Q: The target is a PIN domain-containing protein from Micromonospora: MNGLVLDTSALLAYASGTSVEPGAMLTLAQEDPEQQVWIPALCLGQAQLELAGTAAVAMLDLLFREDHDIHVAVFDAATSRRVARIAARSQVPLDVAHAVATAVLYRCYLVTRDPKAVSSAMPPGLELLDISEGWD

The starting binder is a nanobody, numbered sequentially along its chain: EVQLVESGGGLVQPGRSLTLSCAASGFNVDRYLMGWYRQAPGKQRELVAAIARPLTSYADSVKGRFTISRDNAKNSIYLQMNSLRPEDTALYYCARGTGPDPTGFQVWGQGTQVTVSS

A: Every structure and binding outcome discussed here is computed, not measured.

Q: In the first round, the binder's L33, in CDR1, rests against the target's helical residues A24, T27 and L28. Where does the L33->Y variant land relative to the starting design?

A: Far below it in the predictions, so the starting design remains the parent, the one each new variant is built from. The variant has no reliable placement on the target. A tyrosine ring may be too bulky for the space leucine fills against the helix.

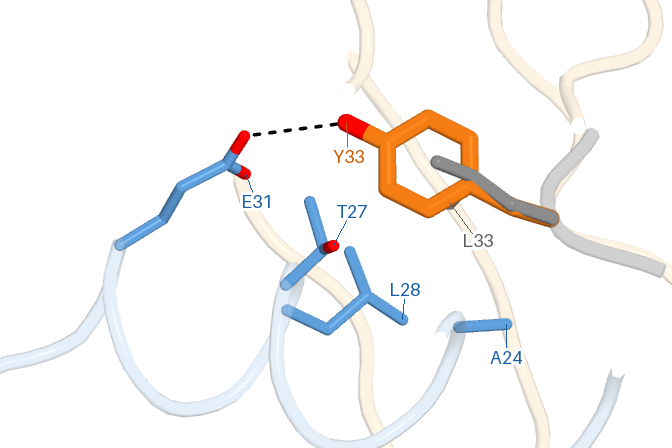
L33->Y beside target A24, T27, L28 and E31, with the old side chain gray, the new one orange and target residues blue. Dashes in these pictures mark polar contacts in a single prediction; some don't hold up in repeat predictions, and the text doesn't count them.

Q: The next round pairs Y32->R in CDR1 with A52->L in CDR2. Y32 touches target V20, and A52 touches target A24 and L28. Would the pair likely compromise the binder's hold?

A: Unlikely; the hold is predicted to tighten, and this becomes the parent. The binder shifts, with R32 against target W135 and L52 against target A24, M25 and W135. Binder L55 gains target L4 and M25, and binder S57 settles against target E31, while binder R31 and L33 lose some packing. Leucine plausibly fills a hydrophobic patch better than alanine, but this round cannot separate the two substitutions.

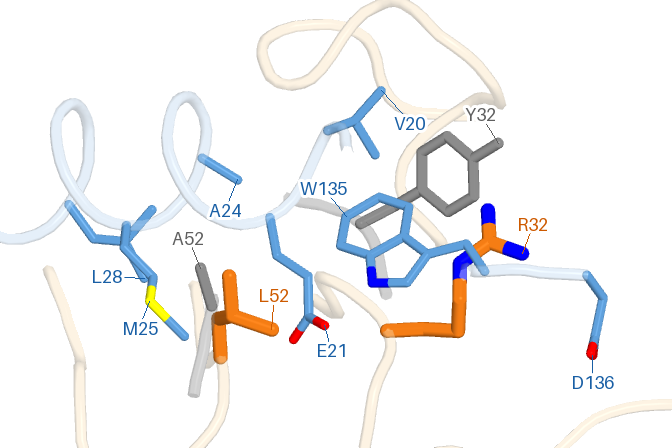
A52->L and Y32->R, with target V20, A24, M25, L28 and W135.

Q: Binder D101, in CDR3, makes no consistent contact with the target. Would D101->L be expected to raise or lower binding relative to the parent?

A: Lower it, most likely, and sharply, so D101 stays. No dependable binding arrangement emerges, and the contacts do not explain why. Aspartate might help the loop keep its shape.

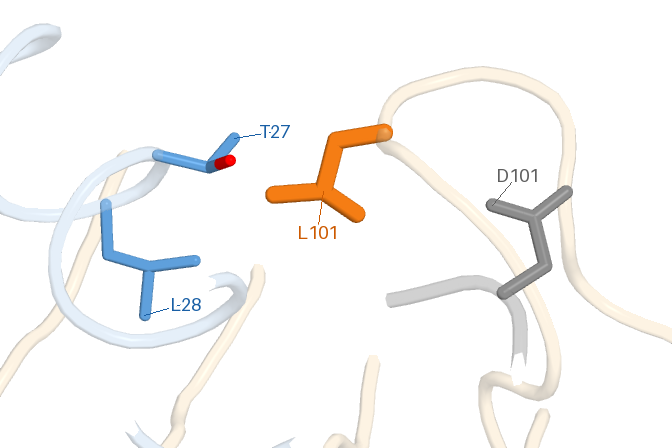
D101->L laid onto the parent's pose, with target T27 and L28.

Q: Binder L52 sits against target A24, M25 and W135. Would ordering L52->D give me a better binder than the parent?

A: No, a far worse one is predicted, and leucine is kept. The variant finds no convincing position on the target. Aspartate probably gives up hydrophobic packing while putting a negative charge close to the target's E21.

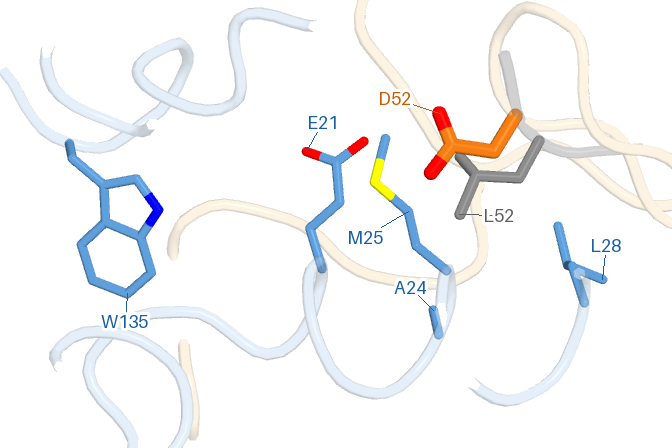
L52->D among target E21, A24, M25, L28 and W135.

Q: In CDR2, binder R53 forms a salt bridge with target E21 and a hydrogen bond to the backbone of target D130, while binder T56 only grazes target L28. What do R53->I and T56->W together do to affinity?

A: They greatly reduce predicted affinity, and the parent stands. Where the variant would sit is unclear. Isoleucine can make neither of arginine's polar contacts, which is a likely cause, though the bulky tryptophan could also contribute.

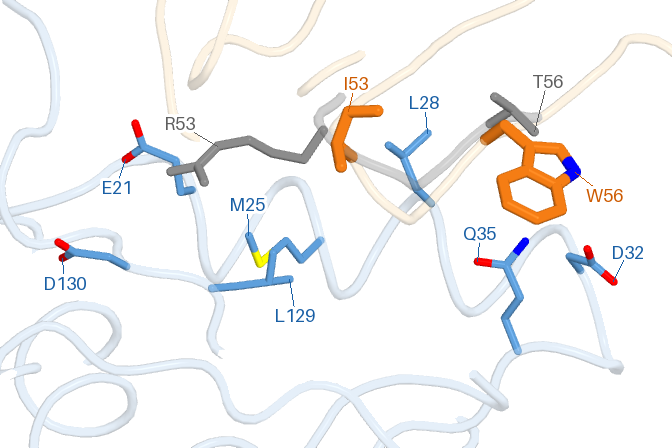
R53->I and T56->W, with target E21, M25, L28 and D130.

Q: Binder I51, also in CDR2, just brushes target L28, and R53 links target E21 and D130. Would I51->V with R53->K be a gain or a loss for binding?

A: A large predicted loss, so neither is kept. Both are conservative substitutions, yet no trustworthy complex results. Lysine keeps the charge but may lack the reach and hydrogen-bonding geometry to engage both partners. An effect of the valine cannot be excluded.

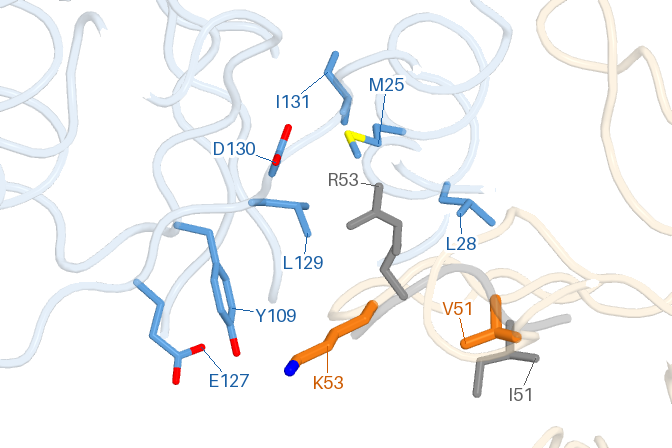
R53->K and I51->V, with target M25, L28, L129 and D130.

Q: Binder R32 leans on target W135. Where does R32->S land relative to the parent?

A: About on par in the predictions, so the parent keeps R32. Serine hardly reaches W135, and binder K63 gains a hydrogen bond to the backbone of target E31. This suggests that arginine's packing contributes little, or that the new bond offsets its loss.

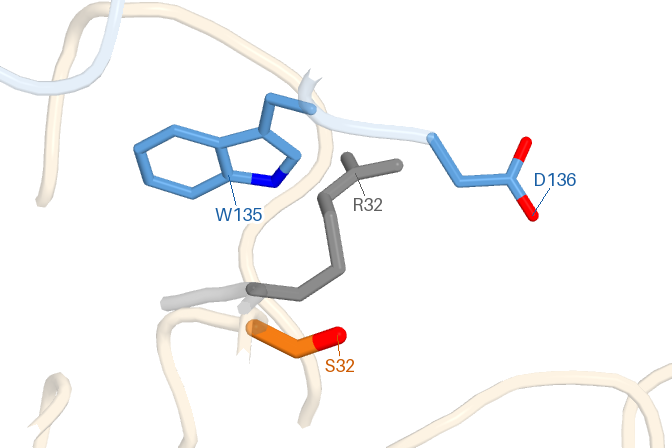
R32->S beside target W135 and D136.

Q: Back at binder L52, which contacts target A24, M25 and W135, would L52->K likely compromise the hold?

A: Yes, it is predicted to weaken it severely, and L52 stays. The variant cannot be placed with any certainty. Since aspartate also fares badly, this patch seems to disfavor a charge of either sign, even with target E21 nearby.

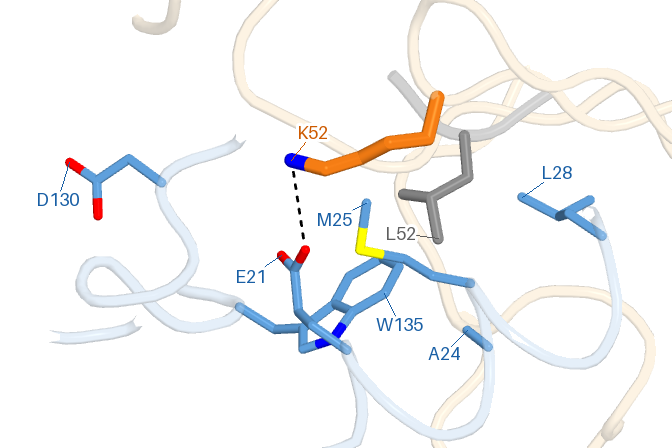
L52->K among target E21, A24, M25, L28 and W135.

Q: Binder L33 touches target L28, L52 covers that same patch, and R53 links target E21 and D130. Would L33->I, L52->K and R53->G together be expected to raise or lower binding?

A: Lower it, most likely, by a wide margin, and the parent is unchanged. No clear binding mode appears. L52->K is already damaging alone and could account for this, so the round says little about the branched isoleucine or the removal of arginine's side chain.

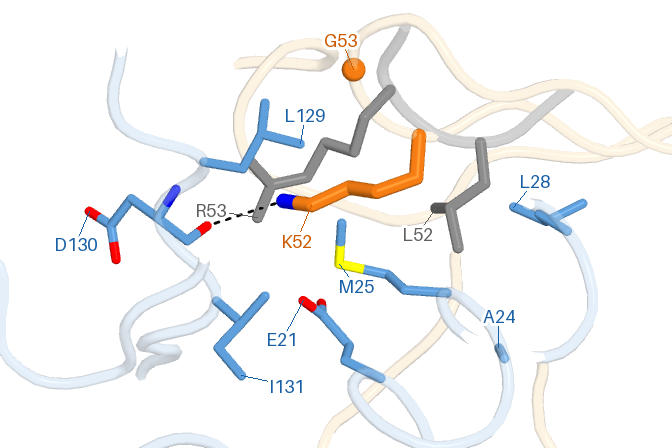
L52->K and R53->G, with target E21, A24, M25 and D130.

Q: Binder R32 touches target W135, L52 touches target A24, M25 and W135, and L55 in CDR2 lies against target L4, M25 and L28. Would ordering R32->Y, L52->Y and L55->M together give me a better binder?

A: No, a much worse one is expected, and none is carried forward. The modelled complex is too uncertain to read contacts from. Tyrosine may be too large at position 52, though the other substitutions could share the blame.

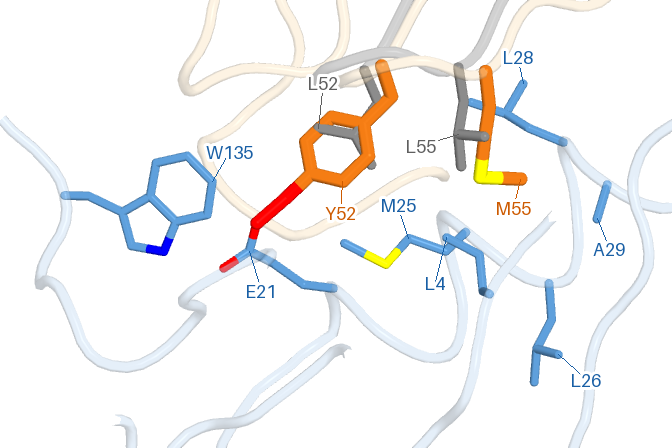
L55->M and L52->Y, with target L4, M25, L28 and W135.

Q: With binder L52 on the target's hydrophobic patch and R53 bonded to target E21 and D130, what do L52->F and R53->G do to affinity?

A: They reduce computed affinity steeply, so the parent stays. The variant has no well-defined seat on the target. Glycine removes arginine's polar contacts and may loosen the loop. Phenylalanine is hydrophobic but might crowd the patch, and its own effect is not isolated.

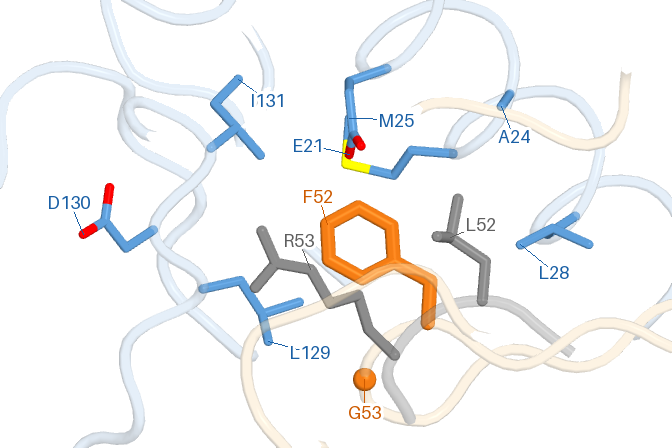
L52->F and R53->G, with target E21, A24, M25 and D130.

Q: Binder R31, in CDR1, forms salt bridges with target E21 and E133, and hydrogen bonds to E133's backbone and, through its own backbone, to target W135. Binder R32 touches W135, and T103 in CDR3 has no lasting contact. Would R31->K, R32->Y and T103->G be a gain or a loss?

A: A predicted gain, and all three pass into the new parent. K31 keeps the E133 salt bridge and the backbone bond to W135 but loses E21. Y32 lies against W135 and hydrogen bonds to the backbone of target D136. In CDR3, binder T98 now meets target V20 and W135, and binder P100 meets target T27. Glycine may let that loop settle closer, and tyrosine may suit the tryptophan, but no single substitution can be credited.

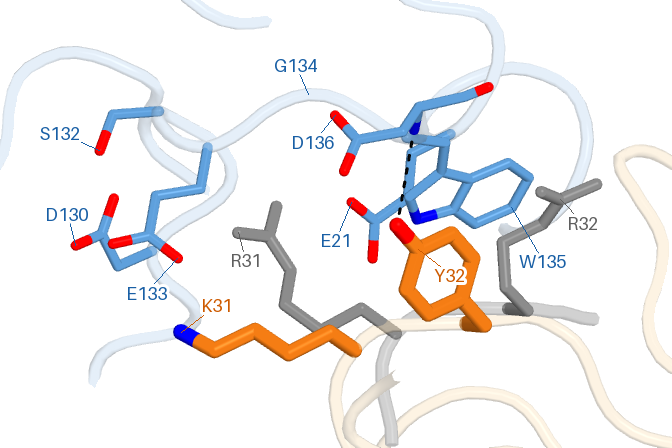
R31->K and R32->Y, with target E21, E133, W135 and D136.

Q: Binder P54, in CDR2, rests on the target's strand residues Y109 and L129. Where does P54->V land relative to this parent?

A: Above it in predicted binding, so V54 is carried forward. Valine touches the same residues, so the contacts alone do not explain the gain. It may fit that hydrophobic surface more snugly, or free the backbone from proline's constraint.

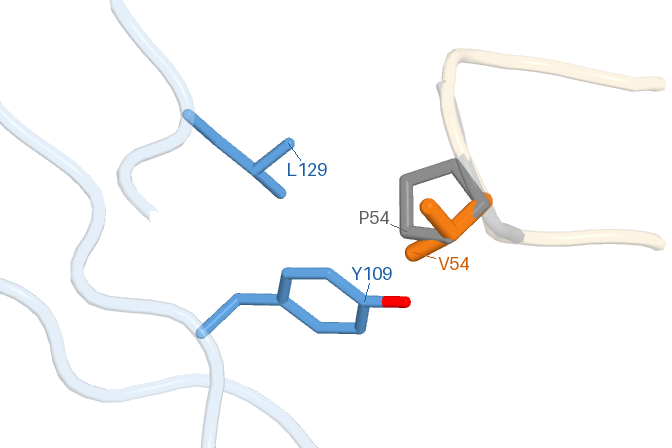
P54->V beside target Y109 and L129.

Q: Binder R53 now lies along target M25 while keeping its salt bridge to target E21 and its bond to the D130 backbone. Would R53->Y likely compromise the hold?

A: Yes, the modelled hold is weaker, and R53 stays. Tyrosine hydrogen bonds to E21 and contacts target E21, M25 and I131, but the salt bridge and D130 bond are gone. Binder L52 loses its contact with E21, while binder K31 regains an E133 salt bridge absent in this parent. The new contacts apparently cannot replace arginine's charge pairing and backbone bond.

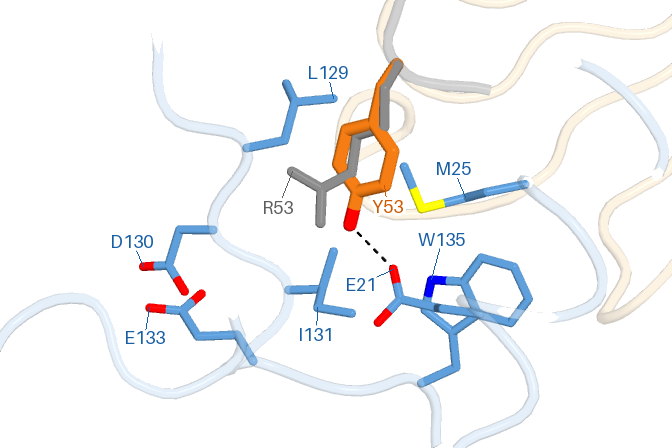
R53->Y among target E21, M25, D130 and I131.

Q: Binder L52 contacts target E21, A24, M25 and W135. Binder Y58 in CDR2 skims target E31, and G99 in CDR3 skims target A24. Would L52->T, Y58->W and G99->L be expected to raise or lower binding?

A: Lower it, most likely, and by a lot, so the parent is retained. The binder adopts a different pose. T52 touches and hydrogen bonds to E21 but leaves the hydrophobic patch, W58 makes no stable contact, and L99 meets target V20. Losing leucine's packing is a plausible cause, though added bulk at 58 or 99 could also displace the binder.

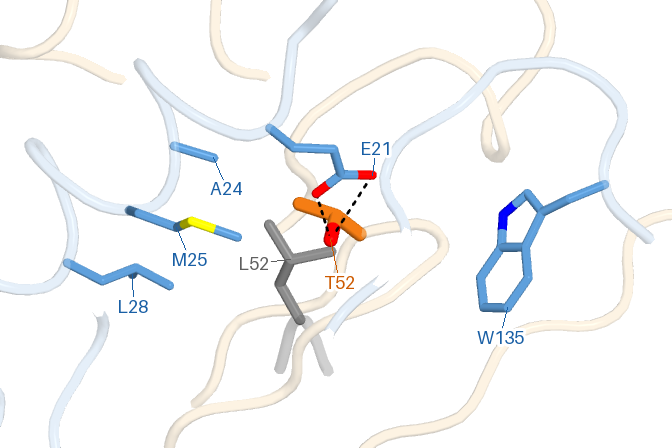
L52->T among target E21, A24, M25, L28 and W135.

Q: Which design ranks highest overall?

A: The parent from the P54->V round, which differs from the start by R31->K, A52->L, P54->V and T103->G. It is predicted to bind far better than the start, with moderate confidence in the modelled interface.

Its sequence is: EVQLVESGGGLVQPGRSLTLSCAASGFNVDKYLMGWYRQAPGKQRELVAAILRVLTSYADSVKGRFTISRDNAKNSIYLQMNSLRPEDTALYYCARGTGPDPGGFQVWGQGTQVTVSS

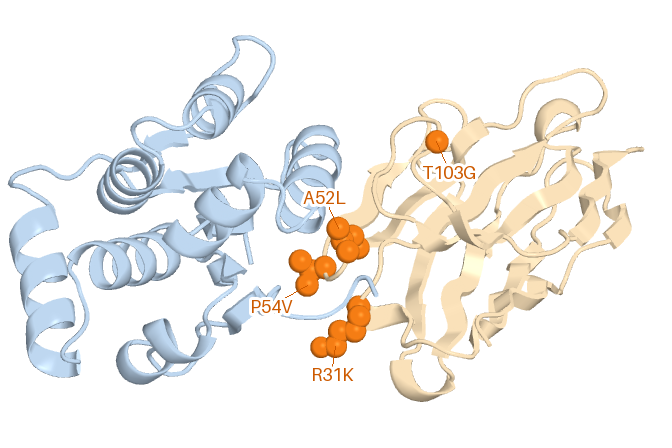
The whole final complex, with the target pale blue, the binder pale orange and side chains that differ from the start as orange spheres.

Q: What does this target want from a binder?

A: The predictions favor an interface built around CDR2. At binder position 52 they favor a medium-sized hydrophobic side chain, leucine, against target A24, M25 and W135. At 53 they favor arginine, linking target E21 to the D130 backbone. Binder V54 covers target Y109 and L129, binder L55 meets target M25, L28, A29 and Q35, and the small polar S57 hydrogen bonds to target E31.

The other loops support this core. Binder K31, Y32 and L33 gather around target W135, with some latitude at position 32, while binder T98 and P100 lie along the helical surface from target V20 to L28.

The predictions argue against a charge at binder position 52, tyrosine at 33 or 53, and leucine in place of D101, even though that aspartate makes no consistent contact. Aromatics or threonine at 52, and the other replacements of R53, also look unfavorable, though they appear only alongside other substitutions.